Mutations in a minibinder for a Nocardioides DUF1579 protein

A tryptophan on a beta strand marks this site on the DUF1579 domain-containing protein from Nocardioides. Around it lie loops carrying acidic side chains, prolines and phenylalanines.

Target sequence: MVDLTALPPGLYRGTVSGEESGDCQCRIEVRRLTEHALSLDYEAVGLDGLQHVEHTIVTSSALHVTAGEFPDVVTFRMSATGQYVADGAPFPMEIHAGWDGGSLTWAWHWAVPGEDLREKSRATTRPVR

Starting binder sequence: NGSKLGDLPPETAAQVLQARADYRAERARLTSGLDRYKAEDKFMRRLWRIGTAHMERERRAAQ

A model of the two together, with the target as the first chain:
Amino acid sequence: MVDLTALPPGLYRGTVSGEESGDCQCRIEVRRLTEHALSLDYEAVGLDGLQHVEHTIVTSSALHVTAGEFPDVVTFRMSATGQYVADGAPFPMEIHAGWDGGSLTWAWHWAVPGEDLREKSRATTRPVR
Amino acid sequence: NGSKLGDLPPETAAQVLQARADYRAERARLTSGLDRYKAEDKFMRRLWRIGTAHMERERRAAQ
Repeated sequence: MVDLTALPPGLYRGTVSGEESGDCQCRIEVRRLTEHALSLDYEAVGLDGLQHVEHTIVTSSALHVTAGEFPDVVTFRMSATGQYVADGAPFPMEIHAGWDGGSLTWAWHWAVPGEDLREKSRATTRPVR
Repeated sequence: NGSKLGDLPPETAAQVLQARADYRAERARLTSGLDRYKAEDKFMRRLWRIGTAHMERERRAAQ
């Protein structure tokens, strides 16, 4: 299981590929908020400018996410199998995150009702500086 | 809830199918990543409204 509270603070840069978007650059800023929580601010920037923004509060067991698509904060809770699963959302959503000490991955999985959950985007980033 | 279409009331399933059809038609006409992102955002917001209304309906029926 990943422990995102261990992420070093700072800027992470990389790329995001997705089912619905063209070539995009991804920037993630990680800030320590408390001993128990980080902020993770995510931007995807394409040839046409800023495409997607998310702001996340990370704790040891949950991600609390706001994004332009959501009318409210969506909480994703760590499952027994290691993905973060949306709580209370009207359709299935998961965040699959990984940190190996050098590369941070951040992938959205969601499903249109009536379809199987599948990966919709994947960002792969590395710390800068 | 990731309910299959067969598990939804007919009215809700029709709304989901219409939203999906509208999104696919719009998406097919678009060539820029920004436009495609906006189309997906609109689709997700529409699904959110449909899903929220369905969940509220289910909650009331259980009372």

The 63-residue binder meets the target with an N-terminal loop, two helices and the loop between them. Every structure and binding effect here is computed, not measured. Each candidate carries mutations in the binder and is compared with the baseline, the best design so far.

1. What does N1->S/L5->I do in the N-terminal loop? Prediction: affinity is about unchanged, and the baseline stays. Position 1 has no lasting contact in either form. Binder L5 rests against target G114, whereas isoleucine makes a backbone hydrogen bond there, an interaction that needs no particular side chain.

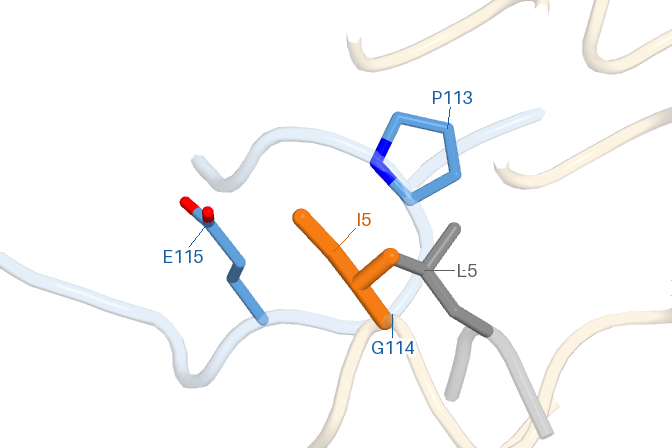
L5->I near target P113, G114 and E115, with the old side chain gray, the new one orange and target residues blue. These views use one predicted model apiece and draw its polar contacts as dashes; a bond that most other predictions lack is treated as absent in the text.

2. How does R27->D fare in helix 1? Prediction: affinity decreases, so the mutation is dropped. Binder R27 forms a salt bridge with target E20. The model cannot place the aspartate variant reliably, but repulsion between two acids is a reasonable inference.

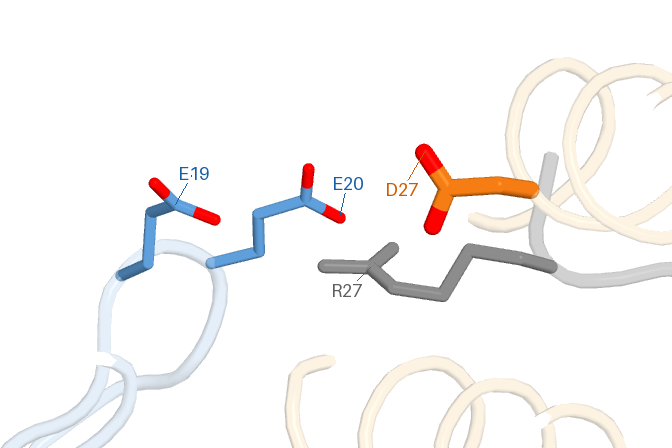
R27->D beside target E19 and E20.

3. What about D41->S in helix 2? Prediction: affinity increases, and this candidate becomes the baseline. Binder D41 lies against target E69, putting two negative charges together. Serine keeps the contact and makes a hydrogen bond, so relief of that repulsion probably helps, even though binder R45 loses its bond to the target G68 backbone.

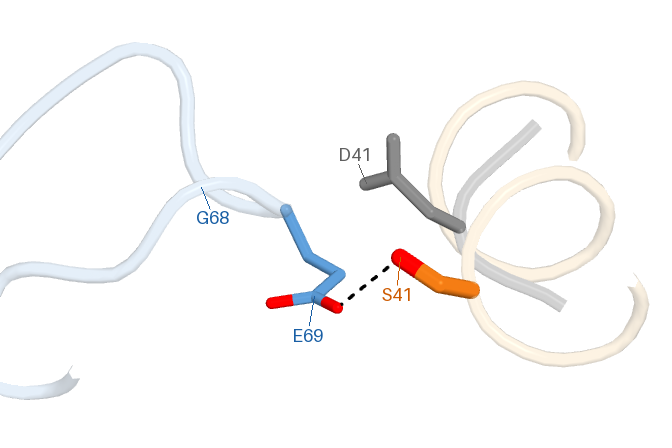
D41->S beside target G68 and E69.

4. What follows from E40->Q/F43->D, also in helix 2? Prediction: the candidate is far less likely to bind, by the model, and is set aside. In the baseline, binder E40 touches target E20 and W110, while binder F43 covers target W110 and V112. No dependable arrangement emerges for the variant. A charge on that hydrophobic patch could be costly, though the two mutations are not separated here.

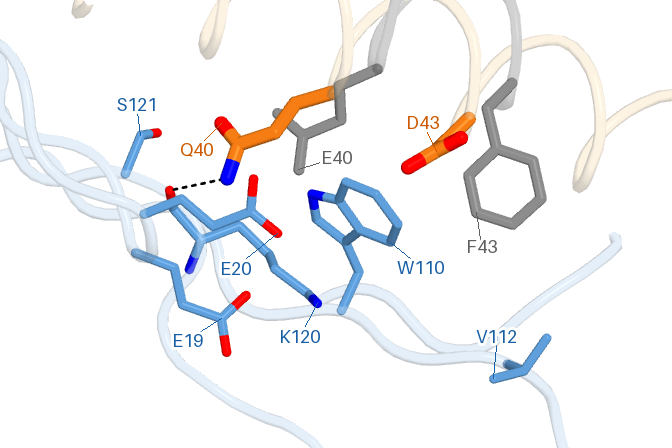
E40->Q/F43->D among target E19, E20, W110 and V112.

5. Where does G2->L/R27->H lead? Prediction: affinity increases greatly, and both mutations enter the baseline. Binder G2 has no stable partner, but leucine makes a backbone hydrogen bond with target P90. At position 27, histidine replaces the salt bridge to target E20 with a hydrogen bond. A better anchored N-terminal loop may contribute, but neither mutation can take the credit alone.

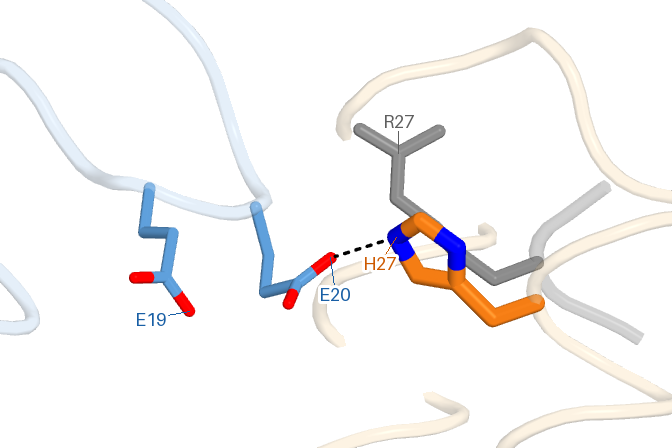
R27->H beside target E19 and E20.

6. Does Y23->K in helix 1 change anything? Prediction: affinity holds about level, and tyrosine stays. Its hydrogen bond to target E20 becomes a salt bridge with lysine, and the N-terminal loop gains contacts, while binder R24 loses its salt bridge to target E115. These changes may cancel.

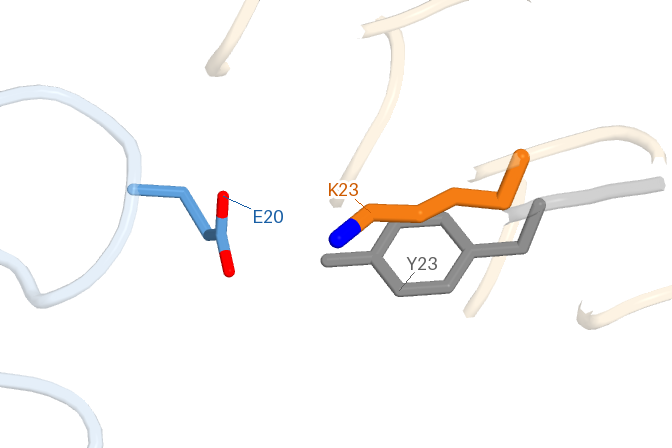
Y23->K beside target E20.

7. What is the effect of L2->R/E40->F? Prediction: this is a poorer predicted binder, and neither mutation is kept. Arginine loses the backbone bond that binder L2 makes with target P90. Phenylalanine still lies against target E20 and W110, without the charge repulsion of binder E40. The lost loop anchor may outweigh that relief, or the ring may fit poorly.

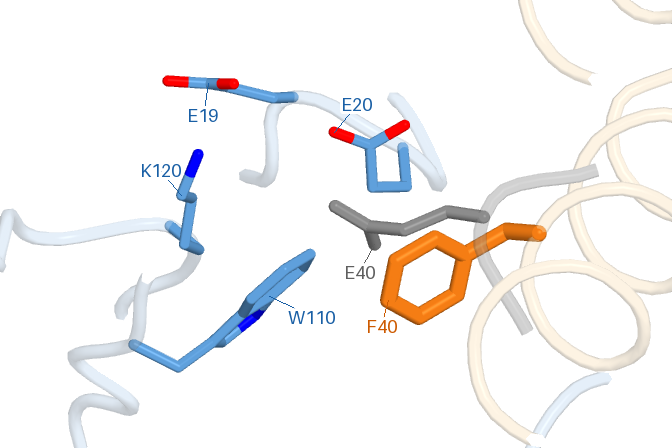
E40->F among target E19, E20, W110 and K120.

8. How does Y23->F/S41->N compare? Prediction: affinity decreases, leaving the baseline in place. Without its hydroxyl, binder residue 23 loses its hydrogen bond to target E20. Asparagine bonds to target E69 as serine does, but binder Y37 loses its hydrogen bonds to target H52 and E69. Either mutation could be responsible.

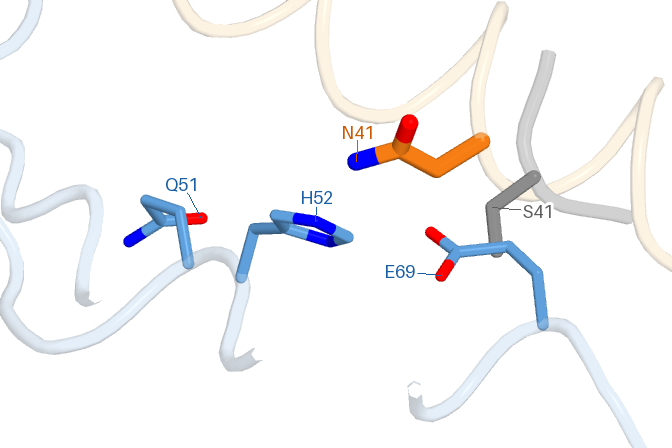
S41->N near target Q51, H52 and E69.

9. What happens with R24->L/E40->H? Prediction: binding is less likely, by the model, so both are dropped. Leucine gives up the salt bridge to target E115, although binder R20 takes one up. Histidine keeps position 40 against target E20 and W110, but neighboring binder F43 comes away from target W110 and V112, and binder H27 loses its bond to target E20. The cost may be partly indirect.

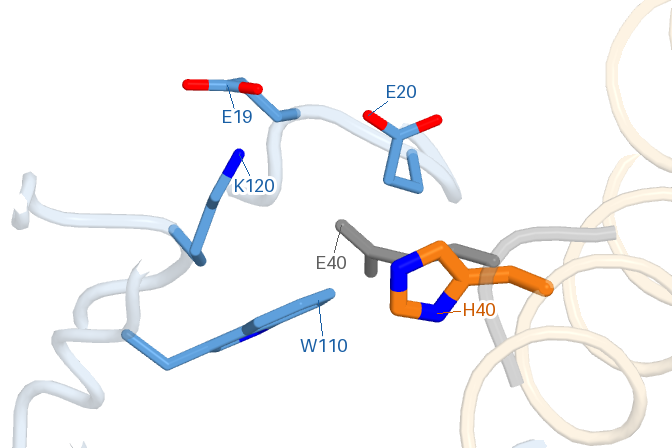
E40->H among target E19, E20, W110 and K120.

10. And H27->N on its own? Prediction: affinity is much the same, and histidine remains. Both side chains hydrogen-bond to target E20, although binder Y23 loses its own bond to that glutamate in this variant. Position 27 appears to accept either neutral donor.

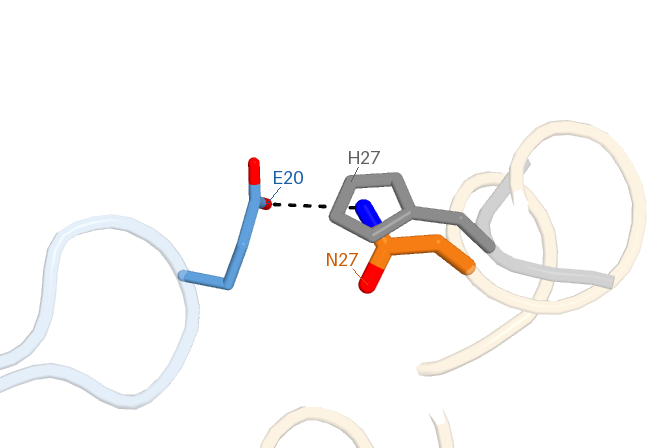
H27->N beside target E20.

11. What should we expect from F43->N? Prediction: affinity decreases sharply, and phenylalanine is retained. Its ring lies across target W110 and V112, while the smaller, polar asparagine finds no lasting contact. This single mutation points to hydrophobic packing at position 43 as a main support, and probably accounts for much of the result in candidate 4.

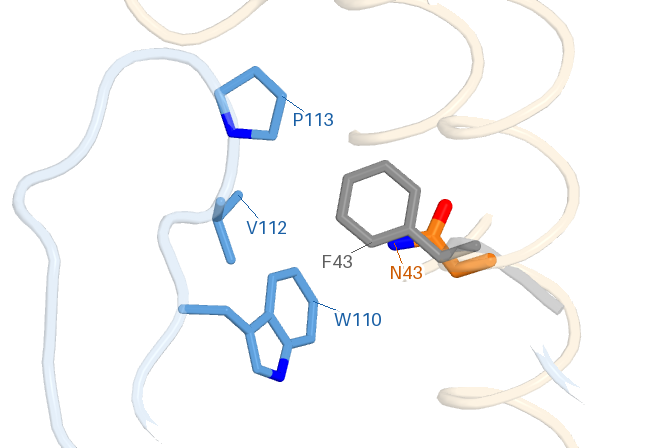
F43->N near target W110, V112 and P113.

12. How does the model judge R20->L/R36->N? Prediction: a far poorer predicted binder results, and both arginines stay. Binder R20 leans on target V112 and hydrogen-bonds to the target P113 backbone, while binder R36 touches target E20. The variant's placement is too uncertain to give contacts. Leucine's side chain cannot make that bond, and losing two positive charges near an acidic surface may also hurt.

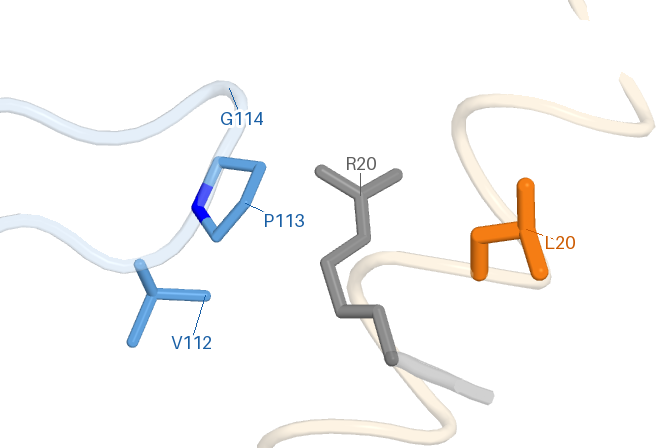
R20->L near target V112, P113 and G114, with the variant laid onto the baseline's pose.

13. What comes of L34->Y/Y37->K, early in helix 2? Prediction: this is a better predicted binder, and it becomes the baseline. Tyrosine at 34 contacts target D48 and Q51 as leucine does. Lysine at 37 stays against target Q51 and H52 but lacks the old tyrosine's hydrogen bonds. The contacts do not readily explain the gain, though added positive charge may suit this acidic site.

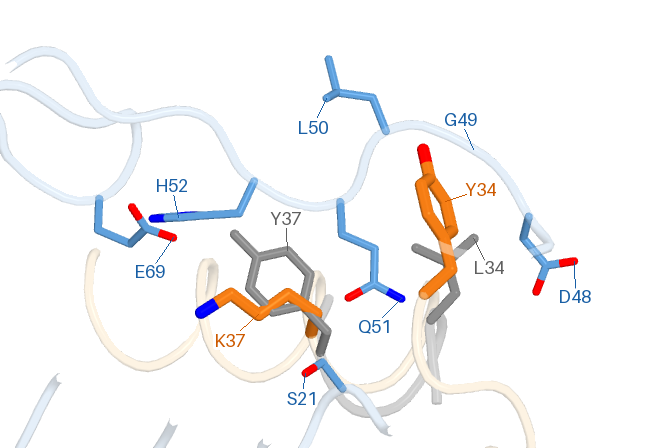
L34->Y/Y37->K near target D48, Q51, H52 and E69.

14. Does K4->N/A21->S matter? Prediction: the candidate is about as likely to bind as the baseline, which stands. Neither binder position, one in the N-terminal loop and one in helix 1, engages the target consistently before or after, which probably explains the tolerance.

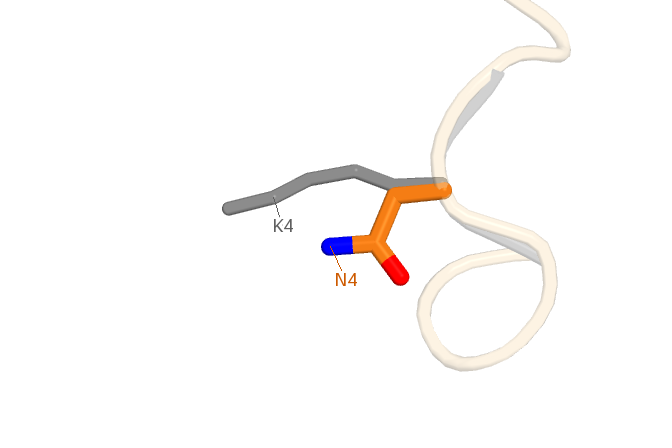
K4->N, with no target residue close enough to be drawn.

15. What if the pair is K4->N/Y34->L? Prediction: affinity is essentially unchanged, and neither is adopted. Position 4 again has no partner. Leucine keeps the contacts with target D48 and Q51, and its backbone hydrogen-bonds to that aspartate. Since leucine returns at no evident cost, Y37->K is the likelier source of the gain in candidate 13.

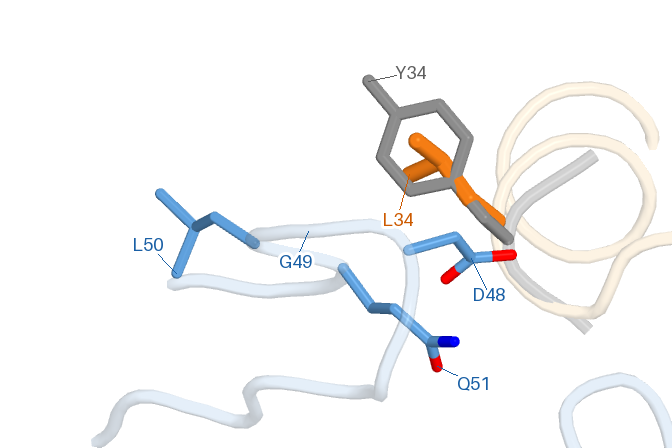
Y34->L beside target D48, G49, L50 and Q51.

16. How does Y34->R perform? Prediction: it is a comparable predicted binder, so tyrosine stays. Arginine also lies against target D48 and Q51, and both it and binder S32 gain hydrogen bonding to that aspartate. The extra bonds bring no evident benefit, perhaps because water can satisfy the same groups.

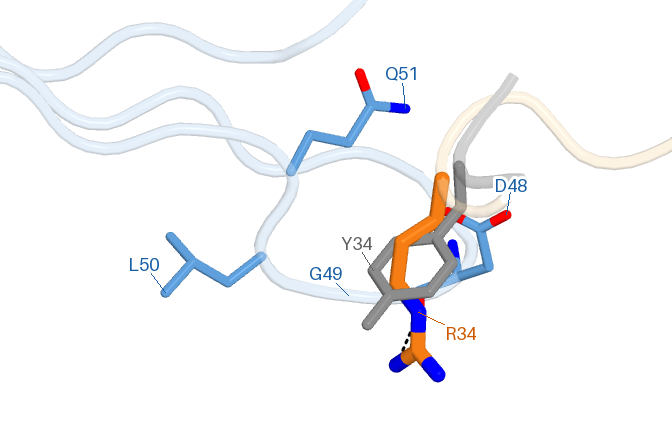
Y34->R beside target D48, G49, L50 and Q51.

The best design overall is candidate 13, carrying G2->L/R27->H/L34->Y/Y37->K/D41->S. Its predicted affinity is far higher than that of the start, and its interface is modelled with confidence.

Final binder sequence: NLSKLGDLPPETAAQVLQARADYRAEHARLTSGYDRKKAESKFMRRLWRIGTAHMERERRAAQ

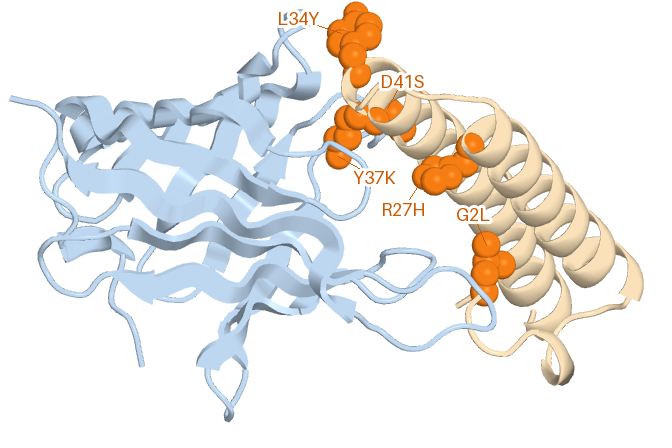
The final complex, with the target pale blue, the binder pale orange and side chains that differ from the start as orange spheres.

So what does this target want from a binder? The predictions favor a hydrophobic face on helix 2, with the clearest evidence for binder F43 against target W110 and V112. Binder M44, L47 and W48 extend that face around target F91, though no candidate tests them.

Around this core, they favor hydrogen-bond donors and positive charges: serine at binder position 41 facing target E69, histidine or asparagine at 27 and tyrosine or lysine at 23 facing target E20, and probably lysine at 37. Binder L2, R20, R24 and R36 look worth keeping, although the evidence comes only from paired mutations. Position 34 accepts leucine, tyrosine or arginine.

The predictions disfavor aspartate at binder positions 27 and 41, and small polar or charged residues at 43. Binder E40 remains an open question: it sits near a target acid, yet every candidate that replaces it, always alongside another mutation, is a poorer predicted binder.